Designing a minibinder against a Bacteroidota AAA family ATPase

A tyrosine near the end of a helix, its ring available for packing, marked the binding site on the target, an AAA family ATPase from Bacteroidota. Asparagines lined the middle of that helix, and glutamates clustered near its start. All structures and binding outcomes described here were computational estimates, and none was measured.

Target sequence: MSEEQAYLIEVLRNAINAVYYEERFLLRFTQGDREGLEQAFVFRTGIHLSNLLYETPYATLDLDSEYNKNHGDAKTSRRFPNGLRPDLIIHRRDSNDENKLVAEFKGWWNNAIESDIQKLEDLTDPNDNYHYLIGVFVQIGRAEATFRYFINGREI

Starting 68-residue minibinder: MDLFLFIQLIAVIIQIIRIFKRYAFGDPDDPEDYFIEIKPAYNYMKSLLKLFYYFVKFYLKEEEERKQ

The predicted pose of the binder on its target:
Amino acid sequence: MSEEQAYLIEVLRNAINAVYYEERFLLRFTQGDREGLEQAFVFRTGIHLSNLLYETPYATLDLDSEYNKNHGDAKTSRRFPNGLRPDLIIHRRDSNDENKLVAEFKGWWNNAIESDIQKLEDLTDPNDNYHYLIGVFVQIGRAEATFRYFINGREI
Amino acid sequence: MDLFLFIQLIAVIIQIIRIFKRYAFGDPDDPEDYFIEIKPAYNYMKSLLKLFYYFVKFYLKEEEERKQ
Repeated sequence: MSEEQAYLIEVLRNAINAVYYEERFLLRFTQGDREGLEQAFVFRTGIHLSNLLYETPYATLDLDSEYNKNHGDAKTSRRFPNGLRPDLIIHRRDSNDENKLVAEFKGWWNNAIESDIQKLEDLTDPNDNYHYLIGVFVQIGRAEATFRYFINGREI
Repeated sequence: MDLFLFIQLIAVIIQIIRIFKRYAFGDPDDPEDYFIEIKPAYNYMKSLLKLFYYFVKFYLKEEEERKQ
């Protein structure tokens, strides 16, 4: 694991921990309707992540959610030829030379994670289209998140 | 210490102080603040220190490569 990969992991972890620390109402009312909570959590994570990256060289990169484009075409991979839409990415739009981080999020109420794992394997695979430097699977827990990491197309 | 790294260290210290102040005095604008949960505060503070550690390692490596 490179120094850049370790830094990217820790900046994402800190952004997510900031959500739990500063925005405790976000997940408090999870009885009944949970639709949209994953997207809400991703958005709040992105806000904190953007603030953390602002004073770093990564401030010139793009932080995007649900971004399904590759120049003008859909974002595709070997197991997802019809398209995929990463929950959160750090990259540069119109380039595949600065694909830094890709993350997929799942709430604790959602057990269907296999497609997220396959996406992260494809998106970090050096023999596929994008070669993200680091992939992260984020399991959103009630009080904290857990993390699984992907480098070179495989979980480490 | 590089001036940039010193500024980043000060920012981390300020955030840690803010966490302690919230614990000690609460947030009067937050009606739920007396439900202060230790685990989120601990996790955030721990990850902030860890982030600073890895930021320094990465920044110092990038500076060495730039000088070559």

The binder's second helix lay along the target from Glu3 to that tyrosine, Tyr21, which the binder's first helix also touched. Each round mutated the template, meaning the best design so far, and was compared with it. Residues below belong to the binder unless identified as the target's.

Round 1 introduced Phe4Tyr and Gln15Arg in the first helix. Phe4 had grazed target Glu55, and Gln15 had no regular partner. The design ranked higher and became the template. Tyr4 hydrogen-bonded to the backbone of target Glu55, and Phe55 gained packing on target Thr56. The added hydroxyl offered a plausible reason, though Arg15, which made no lasting contact, was not tested separately.

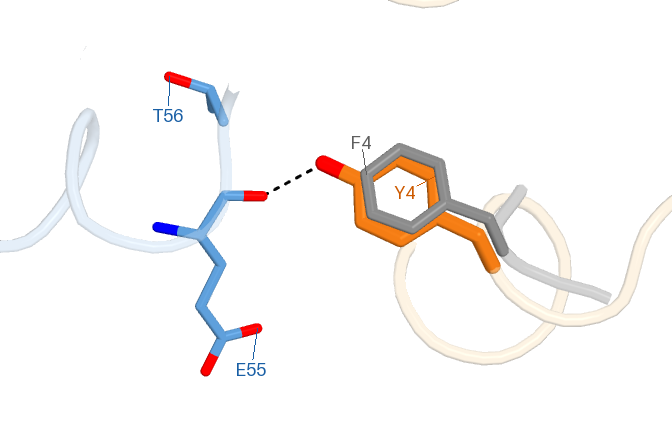
Phe4Tyr beside target Glu55 and Thr56, with the old side chain gray, the new one orange and target residues blue. Only one of the repeated predictions is pictured each time, with dashes for its possible hydrogen bonds; the text follows the consensus of the predictions, so the two can differ.

Round 2 combined Pro40Ala, Lys46Glu and Leu48Thr in the second helix. Pro40 had rested on target Tyr20, Leu48 had brushed target Asn14, and Lys46 had been free. The ranking hardly moved, and the template stayed. Ala40 packed on target Tyr20 and Tyr21, Glu46 skimmed target Arg13, and Thr48 hydrogen-bonded to target Asn14. Loss of the salt bridge from Asp30 to target Arg24 may have offset these gains.

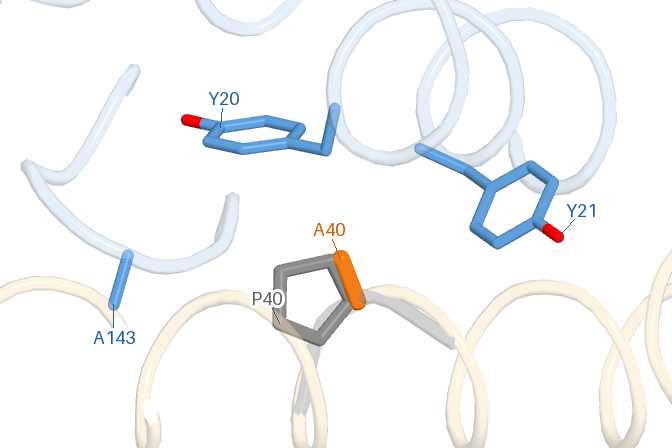
Pro40Ala with target Tyr20, Tyr21 and Ala143.

Round 3 tried Ala11Glu, Asp33Glu and Tyr54Phe. Ala11 had made no regular contact, Asp33 had paired with target Arg24, and Tyr54 had covered target Ala6 and Glu10. The predicted effect was neutral, so none was kept. Glu33 lost the salt bridge, while Phe54 additionally reached target Tyr7. The binder shifted, with Val12 and Arg15 replacing Ile19 and Arg22 on target Tyr21, and the changes apparently balanced out.

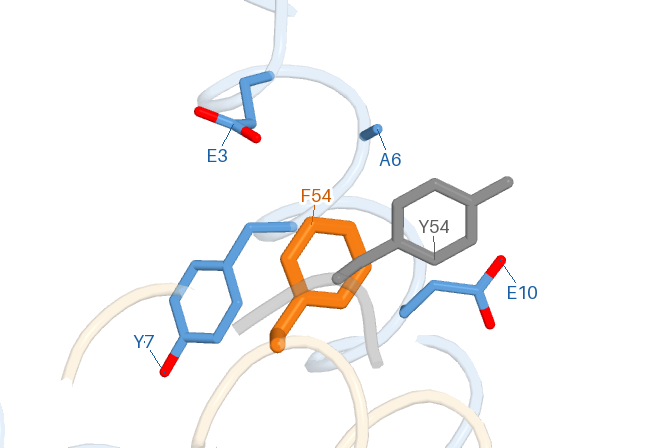
Tyr54Phe with target Glu3, Ala6, Tyr7 and Glu10.

Round 4 brought Tyr4His, Leu51Gln and Tyr54His. Tyr4 had bonded to target Glu55 and Tyr54 had lain on target Ala6 and Glu10, while Leu51 had nestled among target Tyr7, Glu10, Val11, Asn14 and Leu52. The calculation strongly disfavored the set. No reliable bound arrangement emerged, so new contacts could not be read. A polar amide in the leucine's largely nonpolar seat was one likely cause.

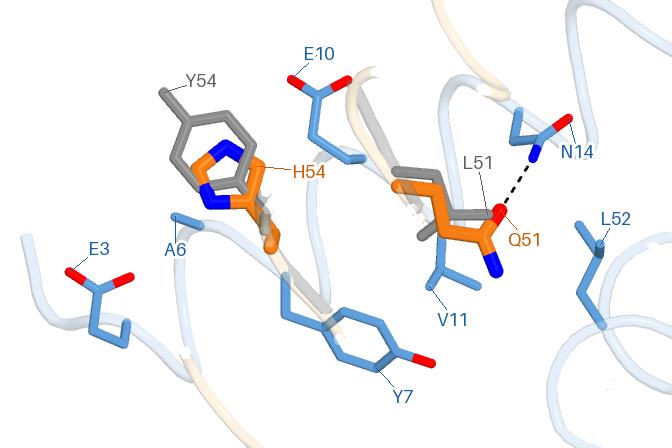
Leu51Gln and Tyr54His with target residues including Tyr7, Glu10, Val11 and Leu52.

In round 5, Ile19Leu and Lys50Gln replaced residues that had packed on target Tyr21 and Glu10, respectively. The modelled interaction was essentially unchanged, and the template was retained. Both new side chains only grazed those partners, while Tyr4 gained packing on target Thr56 and Pro57, perhaps compensating.

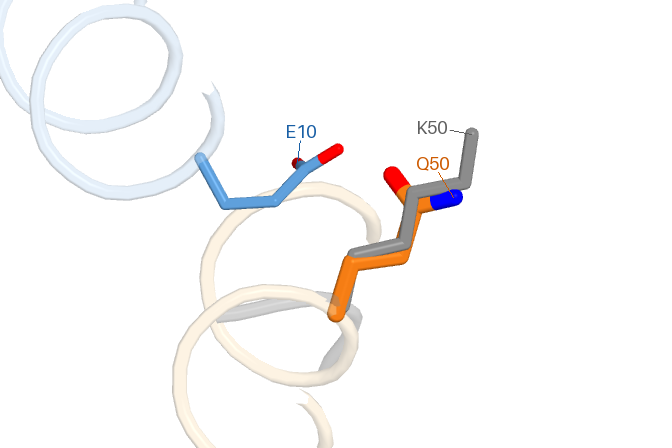
Lys50Gln beside target Glu10.

Round 6 paired Leu51Ala with Lys57Arg. Leu51 had filled the patch around target Tyr7, Val11 and Leu52, and Lys57 had leaned on target Glu3. The pair was predicted to weaken binding. Ala51 reached only target Glu10, and although Arg57 formed a salt bridge with target Glu3, Asp30 and Asp33 lost theirs to target Arg24. A methyl group was probably too small to replace the leucine.

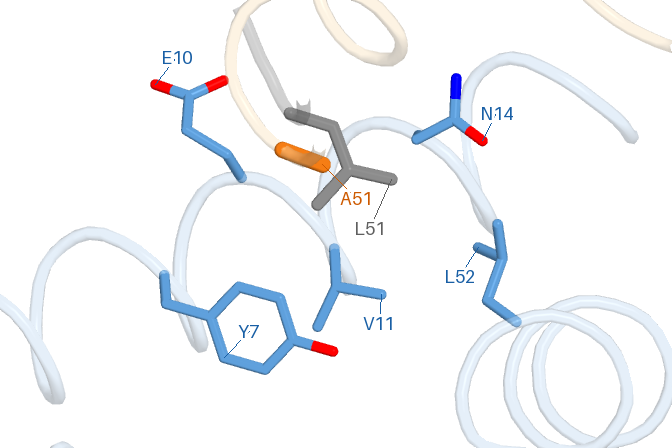
Leu51Ala with target Tyr7, Glu10, Val11, Asn14 and Leu52.

Round 7 tested Arg22Trp and Lys57Asn. Arg22 had packed against target Tyr21 and hydrogen-bonded to its backbone, while Lys57 had touched target Glu3. This design ranked lower. Neither replacement held on to the target, and the binder moved, losing salt bridges to target Arg24. A rigid indole and a short amide may both have lacked the reach of the flexible basic side chains.

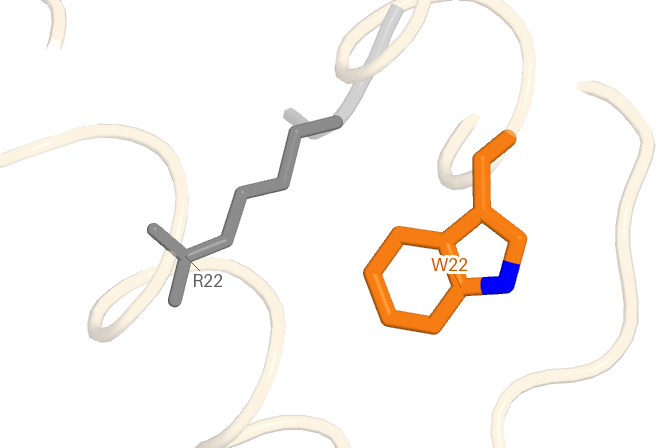
Arg22Trp, with the old binder laid onto the new pose and no target residue near enough to draw.

Round 8 made Tyr44Met and Phe55Met. Tyr44 had spanned target Asn14, Asn17, Ala18 and Tyr21, and Phe55 had sat against target Tyr7 and Thr56. The modelled interaction got much weaker. Met44 kept the same neighbours, but Met55 disengaged, and a shift pulled Ile19 and Arg22 off target Tyr21. Flat rings may have seated the helix better than flexible methionines, though neither position could be singled out.

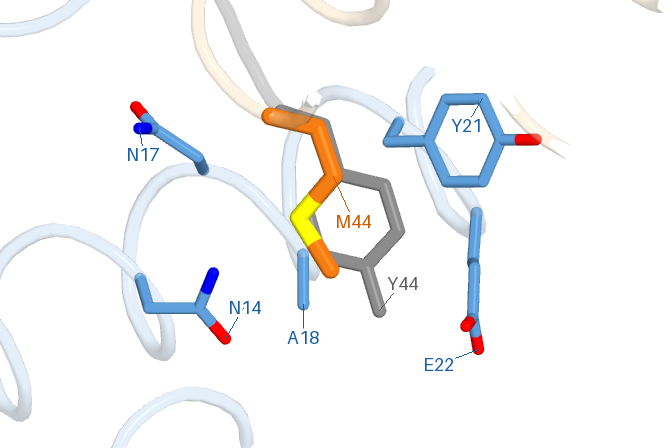
Tyr44Met with target Asn14, Asn17, Ala18, Tyr21 and Glu22.

Round 9 combined Asp30Glu, Ser47Gln and Phe58Tyr. Asp30, in the loop, had paired with target Arg24; Ser47 had hydrogen-bonded to target Asn14 and Asn17; and Phe58 had packed among target Glu3, Glu4, Tyr7 and Tyr58. The predicted effect was strongly negative. Glu30 lost the salt bridge, Gln47 bonded to target Glu10 instead, and the binder's new Tyr58 added a hydrogen bond to the target's Tyr58. The pose shifted, possibly because glutamine needed more room than serine.

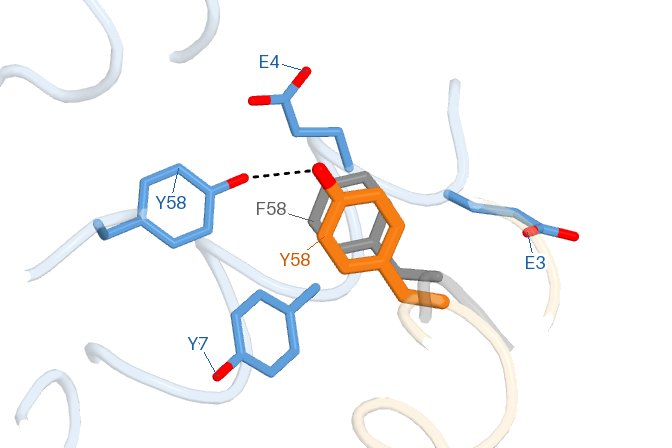
Phe58Tyr with target Glu3, Glu4, Tyr7 and Tyr58.

Round 10 introduced Glu32Gly, Phe55Leu and Phe58Met. The backbone of Glu32 had bonded to target Arg24, and both phenylalanines had packed around target Tyr7. The calculation disfavored these mutations. Gly32 scarcely reached target Arg24, and Leu55 and Met58 retained only target Tyr7. Hydrophobic character alone seemed a poor substitute for broad rings, although glycine could also have loosened the helix.

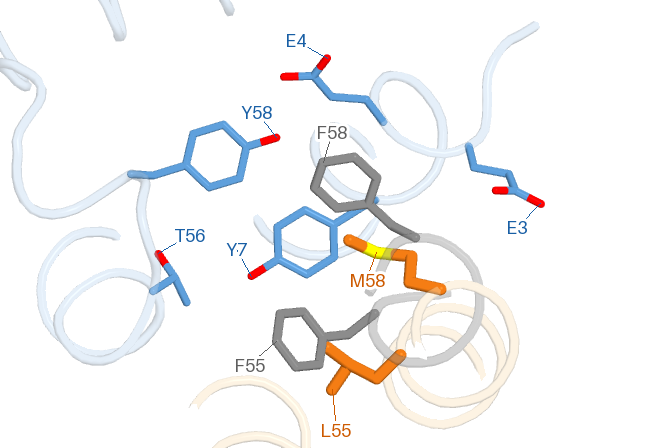
Phe58Met and Phe55Leu with target Glu3, Glu4, Tyr7, Thr56 and Tyr58.

In round 11, Ile19Thr and Asp30Ser changed residues that had contacted target Tyr21 and Arg24, respectively. Binding was predicted to weaken. Neither new residue found a partner, and the binder slid so that Val12 and Arg15 met target Tyr21. Less nonpolar surface, the missing charge, or both may have been responsible.

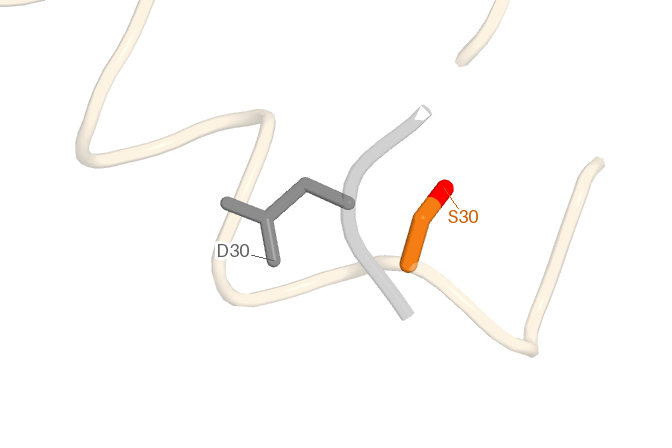
Asp30Ser, with the old binder superimposed on the new pose and no target residue within drawing range.

Round 12 tried Ile36Asp, Ala41Ser and Leu48Thr along the second helix. Ile36 had been unengaged, Ala41 had touched target Tyr21, and Leu48 had brushed target Asn14. The calculation favored this design, which became the template. Asp36 packed on target Arg24 and formed a salt bridge with target Arg28, while Asp30 and Asp33 released target Arg24. Ser41 stayed on target Tyr21, and Thr48 hydrogen-bonded to target Asn14. Better polar matching probably helped, but no mutation could claim sole credit, and Leu48Thr had also appeared in the neutral round 2.

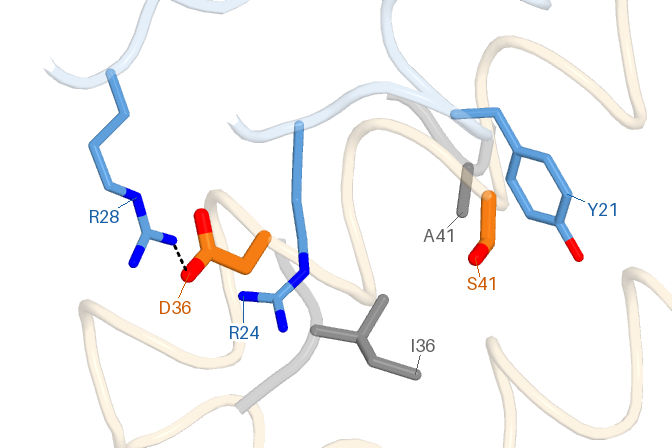
Ile36Asp and Ala41Ser with target Tyr21, Arg24 and Arg28, the old binder laid onto the new pose.

Round 13 applied Asp33Glu and Ser47Thr. Asp33 no longer had a partner, whereas Ser47 had bonded to the side chain and backbone of target Asn14. The design ranked far lower. Glu33 stayed free, and Thr47 bonded to target Asn14 and Asn17 but lacked the backbone bond. Tyr4 and Arg22 also lost their hydrogen bonds to the target backbone. Threonine's extra methyl may have disturbed a close fit.

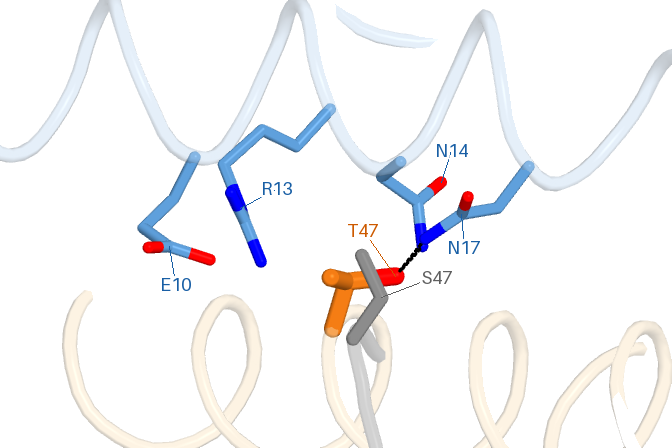
Ser47Thr with target Glu10, Arg13, Asn14 and Asn17.

Round 14 repeated Asp33Glu and Ser47Thr together with Val12Ala. Of the original residues, only Ser47 had engaged the target, at its Asn14 and Asn17. The predicted effect was negative, though less severe than before. Thr47 behaved as in round 13, while Ala12 and Arg15 packed on and hydrogen-bonded with target Tyr21. The smaller alanine perhaps softened the loss by letting the first helix settle closer.

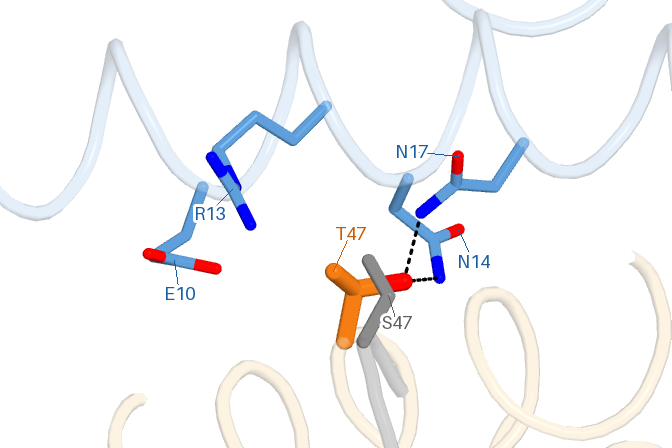
Ser47Thr among target Glu10, Arg13, Asn14 and Asn17.

Round 15 paired Leu49Ile with Tyr54Phe. Leu49 had made no lasting contact, and Tyr54 had covered target Ala6 and Glu10. The modelled interaction became far weaker. Ile49 remained unengaged and Phe54 kept the same partners, but Asp36 lost target Arg24 and Arg28. The local contacts did not explain so large a drop, especially as Tyr54Phe had been tolerated in round 3.

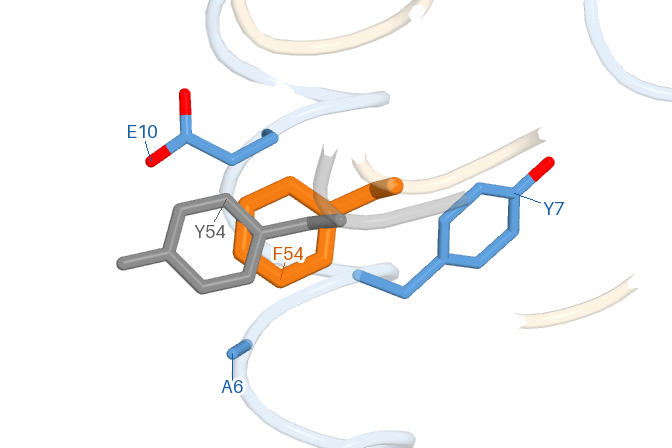
Tyr54Phe with target Ala6, Tyr7 and Glu10.

Round 16 brought Phe6Met, Asp33Glu and Phe55His. Only Phe55 had touched the target, at its Tyr7 and Thr56. The set was predicted to weaken binding. His55 packed on and hydrogen-bonded to target Tyr7 but lost target Thr56, and the first helix's contacts rearranged. As with methionine and leucine earlier, the result suggested a preference for phenylalanine here, although other mutations were always present.

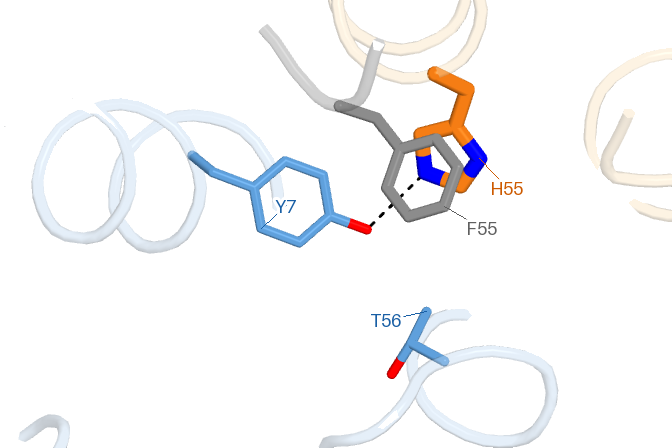
Phe55His with target Tyr7 and Thr56.

Round 17 tested Lys39Thr and Tyr54Phe. Lys39 had packed on target Ala143 and formed a salt bridge with target Glu144, while Tyr54 had rested on target Ala6 and Glu10. The variant ranked much lower. Thr39 kept only target Ala143, Phe54 added target Tyr7, and Tyr4 and Arg22 lost their hydrogen bonds. The missing salt bridge was a plausible cause, but Tyr54Phe had also accompanied the large drop in round 15.

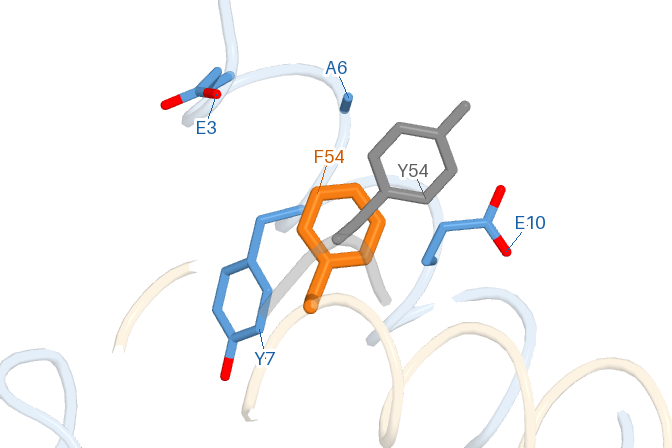
Tyr54Phe beside target Glu3, Ala6, Tyr7 and Glu10.

The best design overall came from round 12 and carried Phe4Tyr, Gln15Arg, Ile36Asp, Ala41Ser and Leu48Thr. It ranked far higher than the start, and its interface was predicted with confidence.

Final sequence: MDLYLFIQLIAVIIRIIRIFKRYAFGDPDDPEDYFDEIKPSYNYMKSTLKLFYYFVKFYLKEEEERKQ

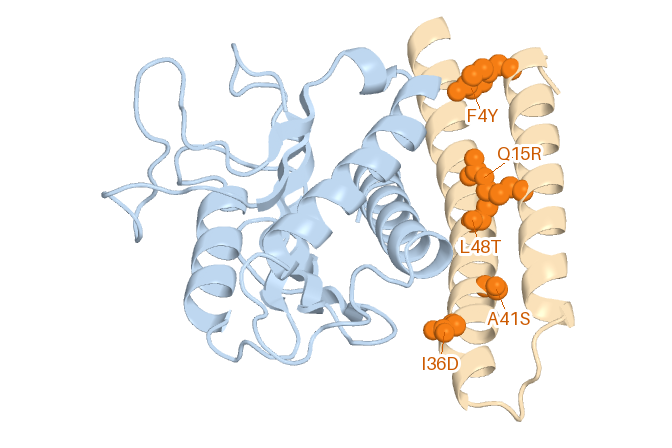
The final complex, with the target pale blue, the binder pale orange and side chains that differ from the start as orange spheres.

The predictions favored a binder whose second helix matched each stretch of the target. Leu51, Phe55 and Phe58 supplied bulky nonpolar packing around target Tyr7, with Tyr54 alongside. Small hydroxyl side chains, Ser47 and Thr48, suited target Asn14. Tyr44, Ile19 and Arg22 gathered around target Tyr21, and Tyr4 bonded to the backbone of target Glu55. Complementary charges lined the edges, with Asp36 facing target Arg28 and Lys39 facing target Glu144.

The calculation disfavored designs that made position 51 small or polar, enlarged Ser47, shortened Lys39, or replaced the rings at 44, 55 and 58 with nonaromatic chains. On the later template, it also disfavored those lacking the Tyr54 hydroxyl. These preferences were inferred from grouped mutations, in which a new hydrogen bond or salt bridge often failed to make up for lost packing.